# Tuning a minibinder against NrdI

The starting design is a helical, 78-residue minibinder modelled against NrdI from *Mycoplasma capricolum* subsp. *capricolum*. Every structure and every shift in binding described here is computed, and none has been measured.

Target sequence: MHSNVKKVTDKDVIKPVGVPFVVYFSSISNNTHRFIQKLEIENLRIPYEIEQSISVDRDYVLVTPTYSGGGEYVEGAVPKQVIKFLNNKQNRSFCRGVISSGNTNFGDTFGIAGPIISKKLNVPFLYQFELLGTQHDVSQIKQILFKFWEDGNNERK

Starting binder: QFTEPERLVLEFLRLVKKGELHKMSPDTFIEVARHVVEMSRSELQYLLRRQGYSASNADRLKEIGRSALKSYREIPSQ

Folding the sequences together gives this model.
């Protein structure tokens, strides 16, 4: 048993300031979009069309589905639109955490976009929910995000 | 009993069954992805059965590991 927890520790976490704000991706199915609307938190959608770009200038938590891959190419678990968004240095610099969706079976990828992004950006992987999300997930995410911003506003302001 | 790579893969399988992947450290998850890609099919089948999954998921689990590592390489570090 070893305590190897120096990555993304409490002292390394940069907590957000301002008001809760979610940046998210959702495919044309709109499953994630409909879930985000239930949060009733200010939000911004990453464009589905890869040629469109957005940028952010305030602290946010990223919410993304995980892609299952397959076909003749092995697609990455993180949507290409999210990768493009994060390839912008300004967008990366304002990310304070990540939430992912994914089912708990092998028809999906278990929400692994979360830990991948968390490791690369050195931000906490805050929560995971299944594709459509439940009212419990809505309640949990709201509590997590409001606490996260409350802490950040107290520490950084 | 179990090697460290096997133990980590078993823990991953336990957590994802519960929808609790966020309880695994991101560093550990990346190690799991590497282990899954490197392990033999028969070893993955054994670990899957140990955790109550169908052994027929072994190829899919390797696909998931490869997919994770692909995205991991495509995202810039801070």

The binder lays helix 4 along the target's Glu75–Val78 loop and across target Ile116. Helix 2 meets the target helix bearing Ile112, Pro115 and Lys119, several binder side chains gather around target Phe106, and the tail reaches target Asn87, Arg92 and Lys120.

Each variant is compared with the parent sequence, the best design so far. Mutations are always in the binder.

## 1. Tyr53→Phe + Ser71→Met

Loop residue Tyr53 rests on target Phe106. Ser71, in helix 4, hydrogen-bonds to the backbone of target Ala77 and Val78. The short version for this pair: likely much worse binding.

No reliable bound arrangement emerges. Methionine cannot reproduce serine's hydrogen bonds, a plausible cause, though either mutation could contribute.

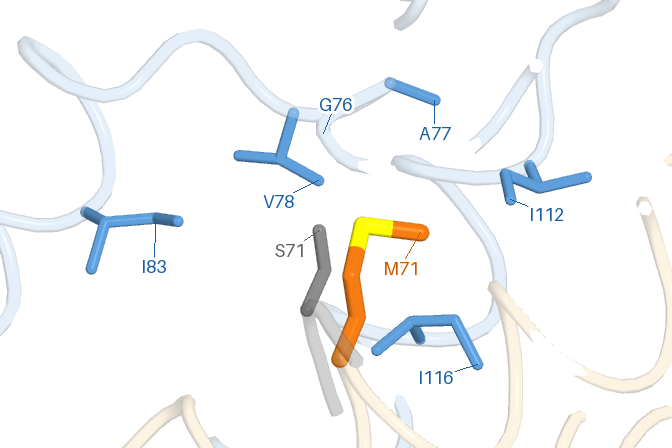
Ser71→Met, with the old side chain gray, the new one orange and target residues, including Ala77 and Val78, blue. Each close-up shows one of several predicted models, with close polar atoms joined by dashes; the discussion ignores those that don't recur across predictions.

## 2. Phe29→Ile + Ser71→Asp

Phe29, in helix 2, covers target Ile112, Pro115 and Ile116, while Ser71 holds the target loop. What this pair is predicted to do to binding is weaken it greatly.

The binder cannot be placed with confidence. Isoleucine may underfill the hydrophobic patch, and aspartate would bring charge into a sheltered site.

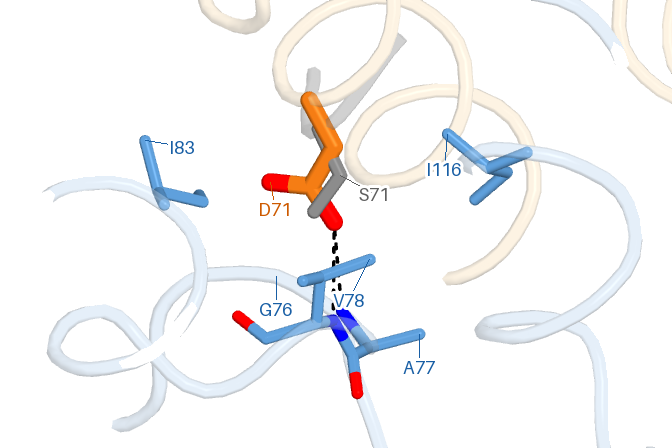
Ser71→Asp beside target Ala77, Val78 and Ile116.

## 3. Val16→Leu + Ser71→Gly

Val16, in helix 1, touches target Phe110, and Ser71 nestles against target Val78 and Ile116. Introducing these mutations sharply decreases predicted affinity.

Placement is again uncertain. Glycine adds neither bulk nor charge, so the missing serine hydroxyl is the simplest explanation shared by these first variants.

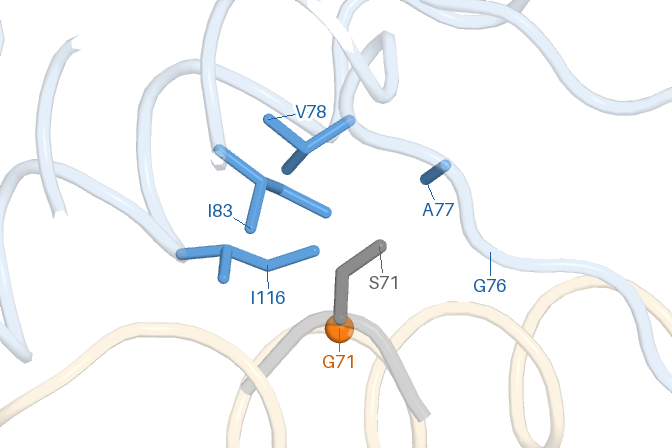
Ser71→Gly beside target Ala77, Val78 and Ile83.

## 4. Val16→Gly + Pro26→Gly

Val16 contacts target Phe110, and Pro26, in helix 2, meets target Ser118 and Lys119. For this variant, the interface is predicted to bind better, and both glycines join the parent sequence.

The glycines only graze the target, but binder Phe12 now reaches target Phe110 and Ile112, and binder Ser25 meets target Lys6. Removing valine may make room for the Phe12 ring, although neither mutation is tested alone.

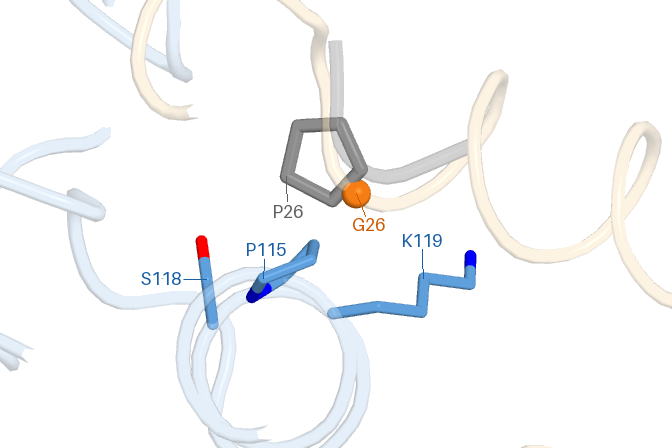
Pro26→Gly beside target Pro115, Ser118 and Lys119.

## 5. His22→Val + Asn57→Leu + Ser71→Met

In the binder's loops, His22 lies along target Phe125–Tyr127 and Asn57 touches target Phe106. Ser71 still bonds to the target backbone. Due to these mutations, the modelled interaction is severely undermined.

Val22 loses target Leu126, while Leu57 keeps its partner. Met71 touches target Ala77 and Ile83 without the hydrogen bonds, again suggesting that hydrophobic contact cannot replace them.

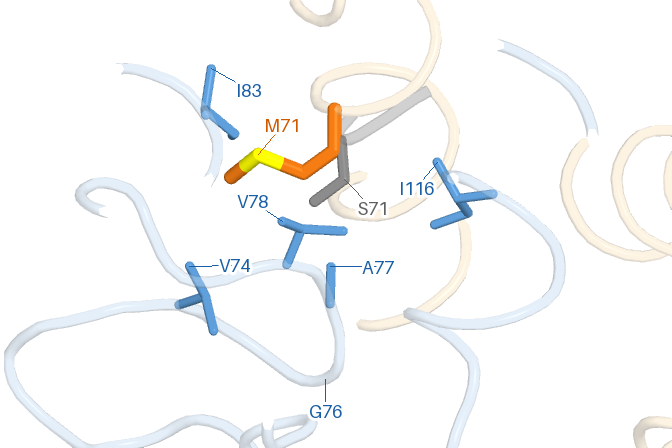
Ser71→Met among target Ala77, Val78 and Ile83.

## 6. Gly26→Pro + Arg73→Lys

Gly26 skims target Pro115 and Lys119, and Arg73, in helix 4, brushes target Lys120. The short version here: likely no change in binding, so the parent sequence stays.

Proline regains target Ser118 and Lys119, and Lys73 remains peripheral. This hints that position 16 mattered more than position 26 in variant 4.

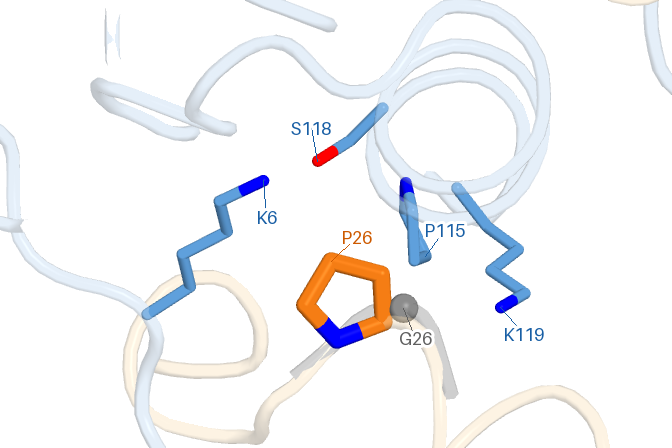
Gly26→Pro beside target Pro115, Ser118 and Lys119.

## 7. Ala68→Val + Lys70→Met

On helix 4, Ala68 sits against target Ile116, and Lys70 against target Glu75 and Gly76. What these mutations do to computed binding is weaken it substantially.

Val68 adds target Ile112 and Met70 keeps its neighbours, but binder Leu21 loses target Phe125 and binder Arg60 loses its bond to target Phe106. Branched valine may wedge the surfaces apart, while methionine removes a positive charge near a glutamate.

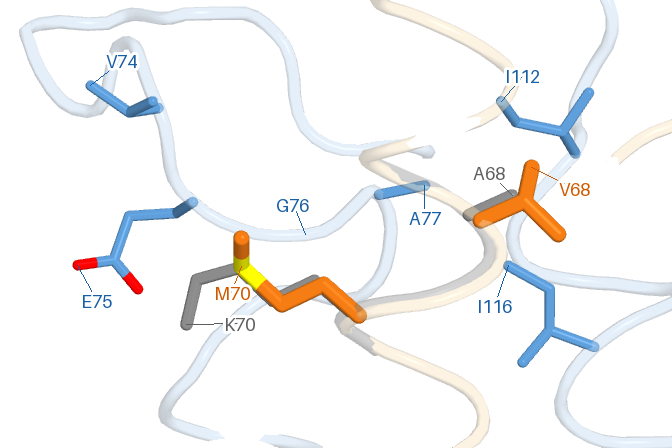
Ala68→Val + Lys70→Met near target Glu75, Ile112 and Ile116.

## 8. Gly26→Pro + Arg73→Lys + Gln78→Asn

Gly26 and Arg73 hardly engage the target, whereas terminal Gln78 touches target Leu121 and bonds to the backbone of target Arg92. Introducing all three leaves predicted affinity about unchanged, and none is kept.

Pro26 and Lys73 behave as before. Asn78 bonds to target Arg92 and the backbone of target Leu121, apparently an even trade.

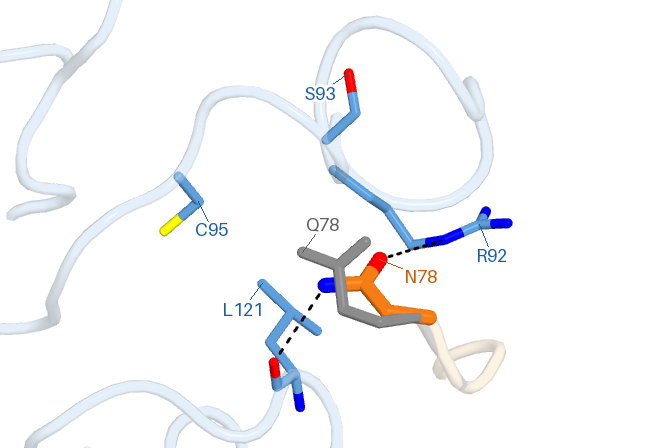
Gln78→Asn beside target Arg92 and Leu121.

## 9. Lys17→Ala + Asp27→Glu

Lys17, in helix 1, grazes target Thr104 and Phe110. Asp27, in helix 2, forms a salt bridge with target Lys119. For this variant, the modelled interface binds much the same, and the parent sequence stands.

Ala17 stays marginal, and Glu27 touches the lysine without bridging to it. That charge pair may be worth little, as is common where water competes.

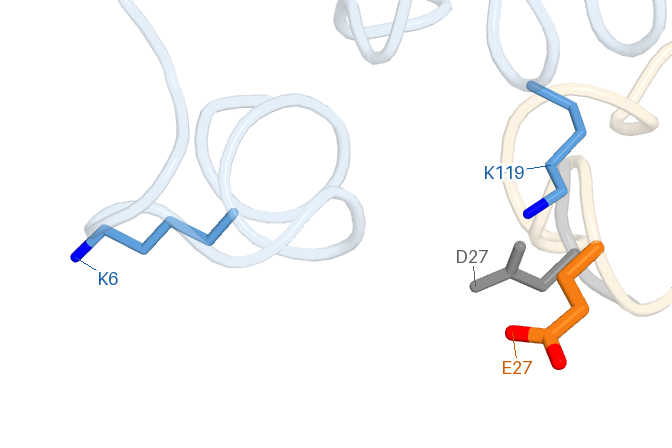
Asp27→Glu near target Lys6 and Lys119.

## 10. Leu61→Trp + Pro76→Glu

Leu61, in helix 4, leans on target Phe106, and tail residue Pro76 on target Asn87 and Arg92. Due to this pair, the predicted interaction is reinforced, and both mutations are carried forward.

Trp61 settles on target Phe110, while the Glu76 backbone hydrogen-bonds to target Asn87 and Arg92. Either could help: tryptophan offers a broad hydrophobic face, and replacing proline frees the backbone and supplies an amide hydrogen.

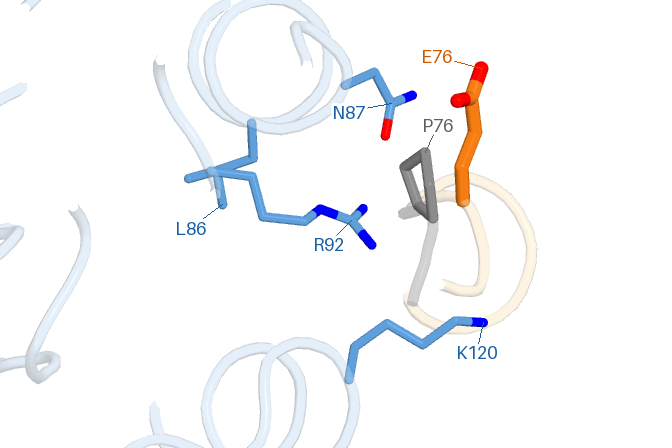
Pro76→Glu beside target Asn87 and Arg92.

## 11. Phe29→Val + Ser67→Lys

Phe29 spans target Ile112, Pro115 and Ile116. Ser67, in helix 4, touches target Gly76 and pairs backbones with target Ala77. The short version for these mutations: likely worse binding.

Lys67 gains target Gly69, Val74 and Glu75, but Val29 loses target Ile116 and binder Leu21 loses target Ile112. The added loop contacts probably cannot repay the thinner hydrophobic packing.

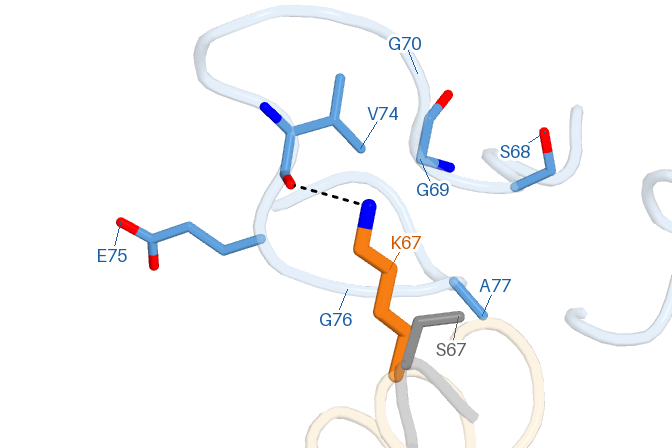
Ser67→Lys near target Gly69, Val74 and Glu75.

## 12. Lys17→Arg + Tyr53→Phe + Ser77→Asp

Tyr53 now rests on target Phe110, which Lys17 only brushes. Tail residue Ser77 scarcely reaches target Arg92 and Lys120. What this trio is expected to do to binding is strengthen it, and all three enter the parent sequence.

Asp77 forms a salt bridge with target Lys120, while Arg17 and Phe53 keep their predecessors' contacts. The bridge is the most visible explanation, though its effect is not isolated.

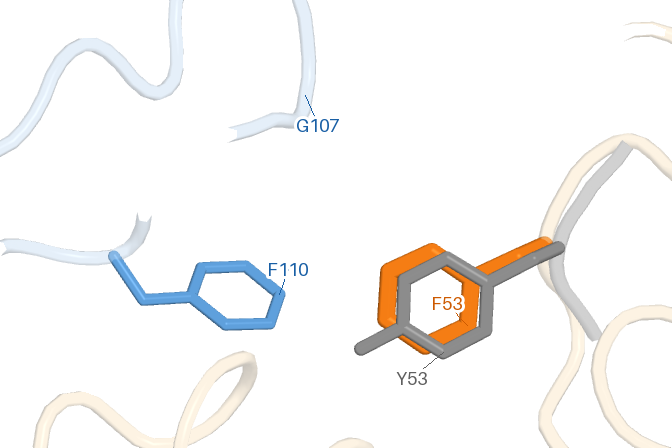
Tyr53→Phe beside target Gly107 and Phe110.

## 13. Leu13→Phe + Arg17→Phe

Both helix 1 residues lie at the fringe of target Phe110. Introducing the two phenylalanines decreases predicted affinity.

Phe13 stays marginal, and Phe17 engages target Phe110 as binder Phe53 loses it. The rings may be competing for one surface.

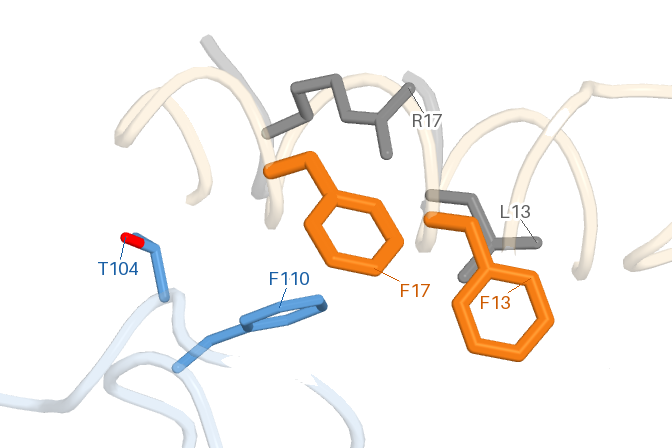
Leu13→Phe + Arg17→Phe near target Thr104 and Phe110.

## 14. Arg60→Lys + Glu76→Pro + Asp77→Ser

Arg60, in helix 4, now has no stable partner. Glu76 bonds to target Asn87 and Arg92, and Asp77 pairs with target Lys120. For this variant, the interface is computed to bind worse.

Lys60 finds target Phe106, but Pro76 lacks the backbone hydrogen bonds and Ser77 the salt bridge. This supports a role for the tail in the earlier gains.

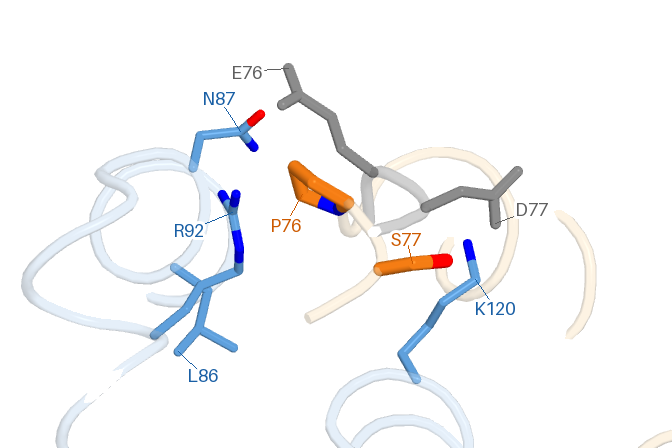
Glu76→Pro + Asp77→Ser near target Asn87, Arg92 and Lys120.

## 15. Ile30→Arg + Glu76→Gln

Ile30, in helix 2, lightly touches target Ile116 and Lys119, while Glu76 holds target Asn87 and Arg92. Due to these mutations, the predicted interaction is badly undermined.

Gln76 preserves the backbone bonds, but Arg30 sits close to target Lys119 and Lys120, and binder Ala68 loses target Ile116. Charge repulsion is the likely cause, perhaps compounded by losing glutamate's negative charge.

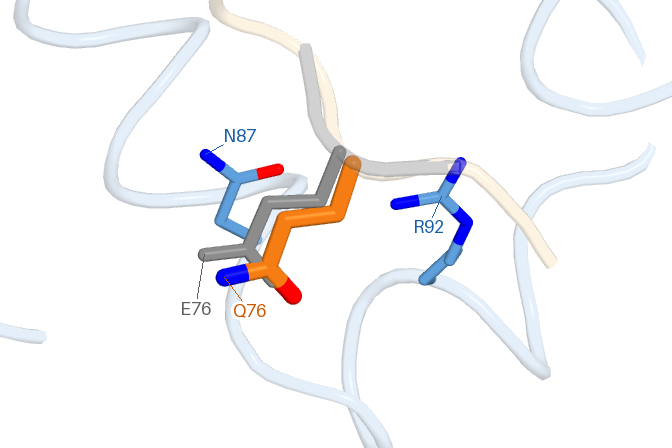
Glu76→Gln beside target Asn87 and Arg92.

## 16. Tyr72→Phe + Arg73→Lys

Tyr72, in helix 4, lies across target Ile116, Lys119 and Lys120, the last of which Arg73 skims. The short version for this pair: likely no change in binding, and neither is adopted.

Phe72 and Lys73 reproduce the old contacts, so the tyrosine hydroxyl appears dispensable.

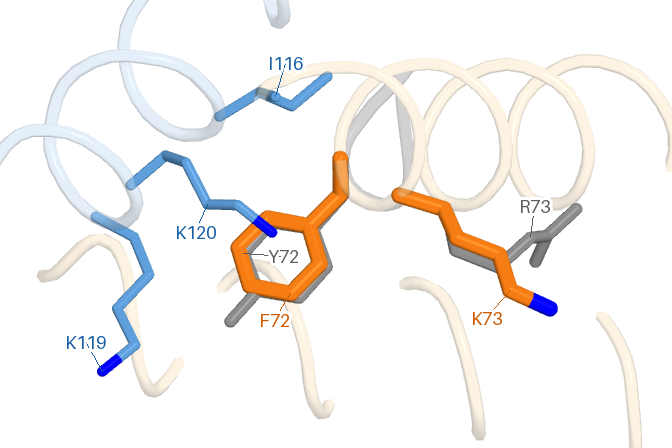
Tyr72→Phe + Arg73→Lys near target Ile116, Lys119 and Lys120.

## 17. Phe12→Ile + Ala68→Leu

Phe12, in helix 1, covers target Phe110 and Ile112, and Ala68 meets target Ile116. Introducing this pair lowers the expected affinity.

Ile12 loses target Ile112, Leu68 shifts to target Ala77 and Phe110, and binder Leu21 lets go of target Pro115, Phe125 and Gln128. As in variant 7, bulk at position 68 may pry that loop away, though the lost ring could also matter.

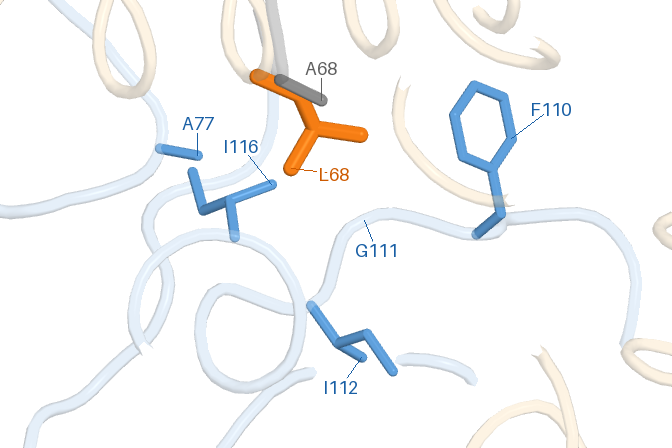
Ala68→Leu among target Ala77, Phe110 and Ile116.

## 18. Ile30→Val + Tyr72→Glu

Ile30 grazes target Ile116 and Lys119, while Tyr72 contacts both, along with target Lys120. For this variant, the interface is predicted to bind about as well as before, so the parent sequence stays.

Val30 touches target Lys119. Glu72 gives up target Ile116 but forms salt bridges with both lysines, plausibly balancing lost packing with charge attraction.

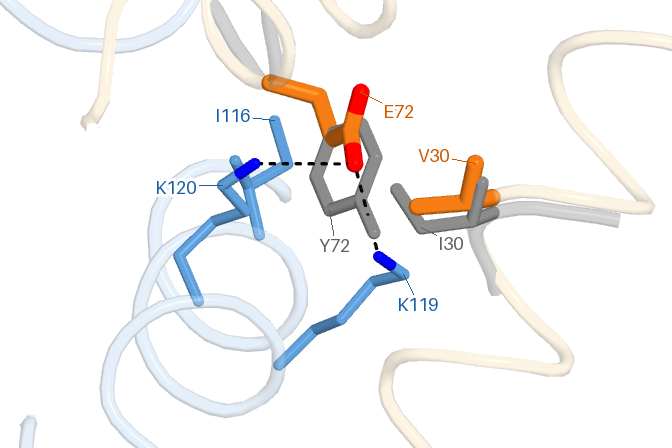
Ile30→Val + Tyr72→Glu near target Ile116, Lys119 and Lys120.

## What NrdI wants from a binder

The best design is variant 12, predicted to bind far better than the start, with a confidently modelled interface. It carries Val16→Gly + Lys17→Arg + Pro26→Gly + Tyr53→Phe + Leu61→Trp + Pro76→Glu + Ser77→Asp.

Final binder: QFTEPERLVLEFLRLGRKGELHKMSGDTFIEVARHVVEMSRSELQYLLRRQGFSASNADRWKEIGRSALKSYREIEDQ

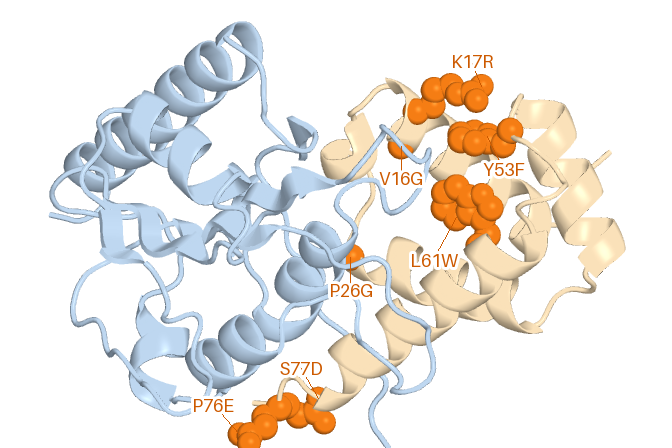
The final complex, with the target pale blue, the binder pale orange and side chains that differ from the start as orange spheres.

Because mutations always come in groups, preferences at single positions are inferences. The predictions favor small residues where helix 4 meets the target: serine at 71 to hydrogen-bond to the backbone of target Ala77 and Val78, and alanine at 68 against target Ile116. Around them, they favor large hydrophobic side chains, with binder Phe12, Leu21, Phe29, Phe53 and Trp61 covering target Phe110, Ile112, Pro115 and Ile116, and glycine at 16 perhaps leaving them room. In the tail, they favor glutamate over proline at 76, with its backbone bonded to target Asn87 and Arg92, and aspartate at 77 facing target Lys120.

Binder positions 26, 27, 72, 73 and 78 appear to tolerate the substitutions tried. The predictions argue against replacing Ser71, enlarging Ala68, shrinking Phe12 or Phe29, adding rings at 13 and 17, or placing a positive charge at 30 beside the target's lysines.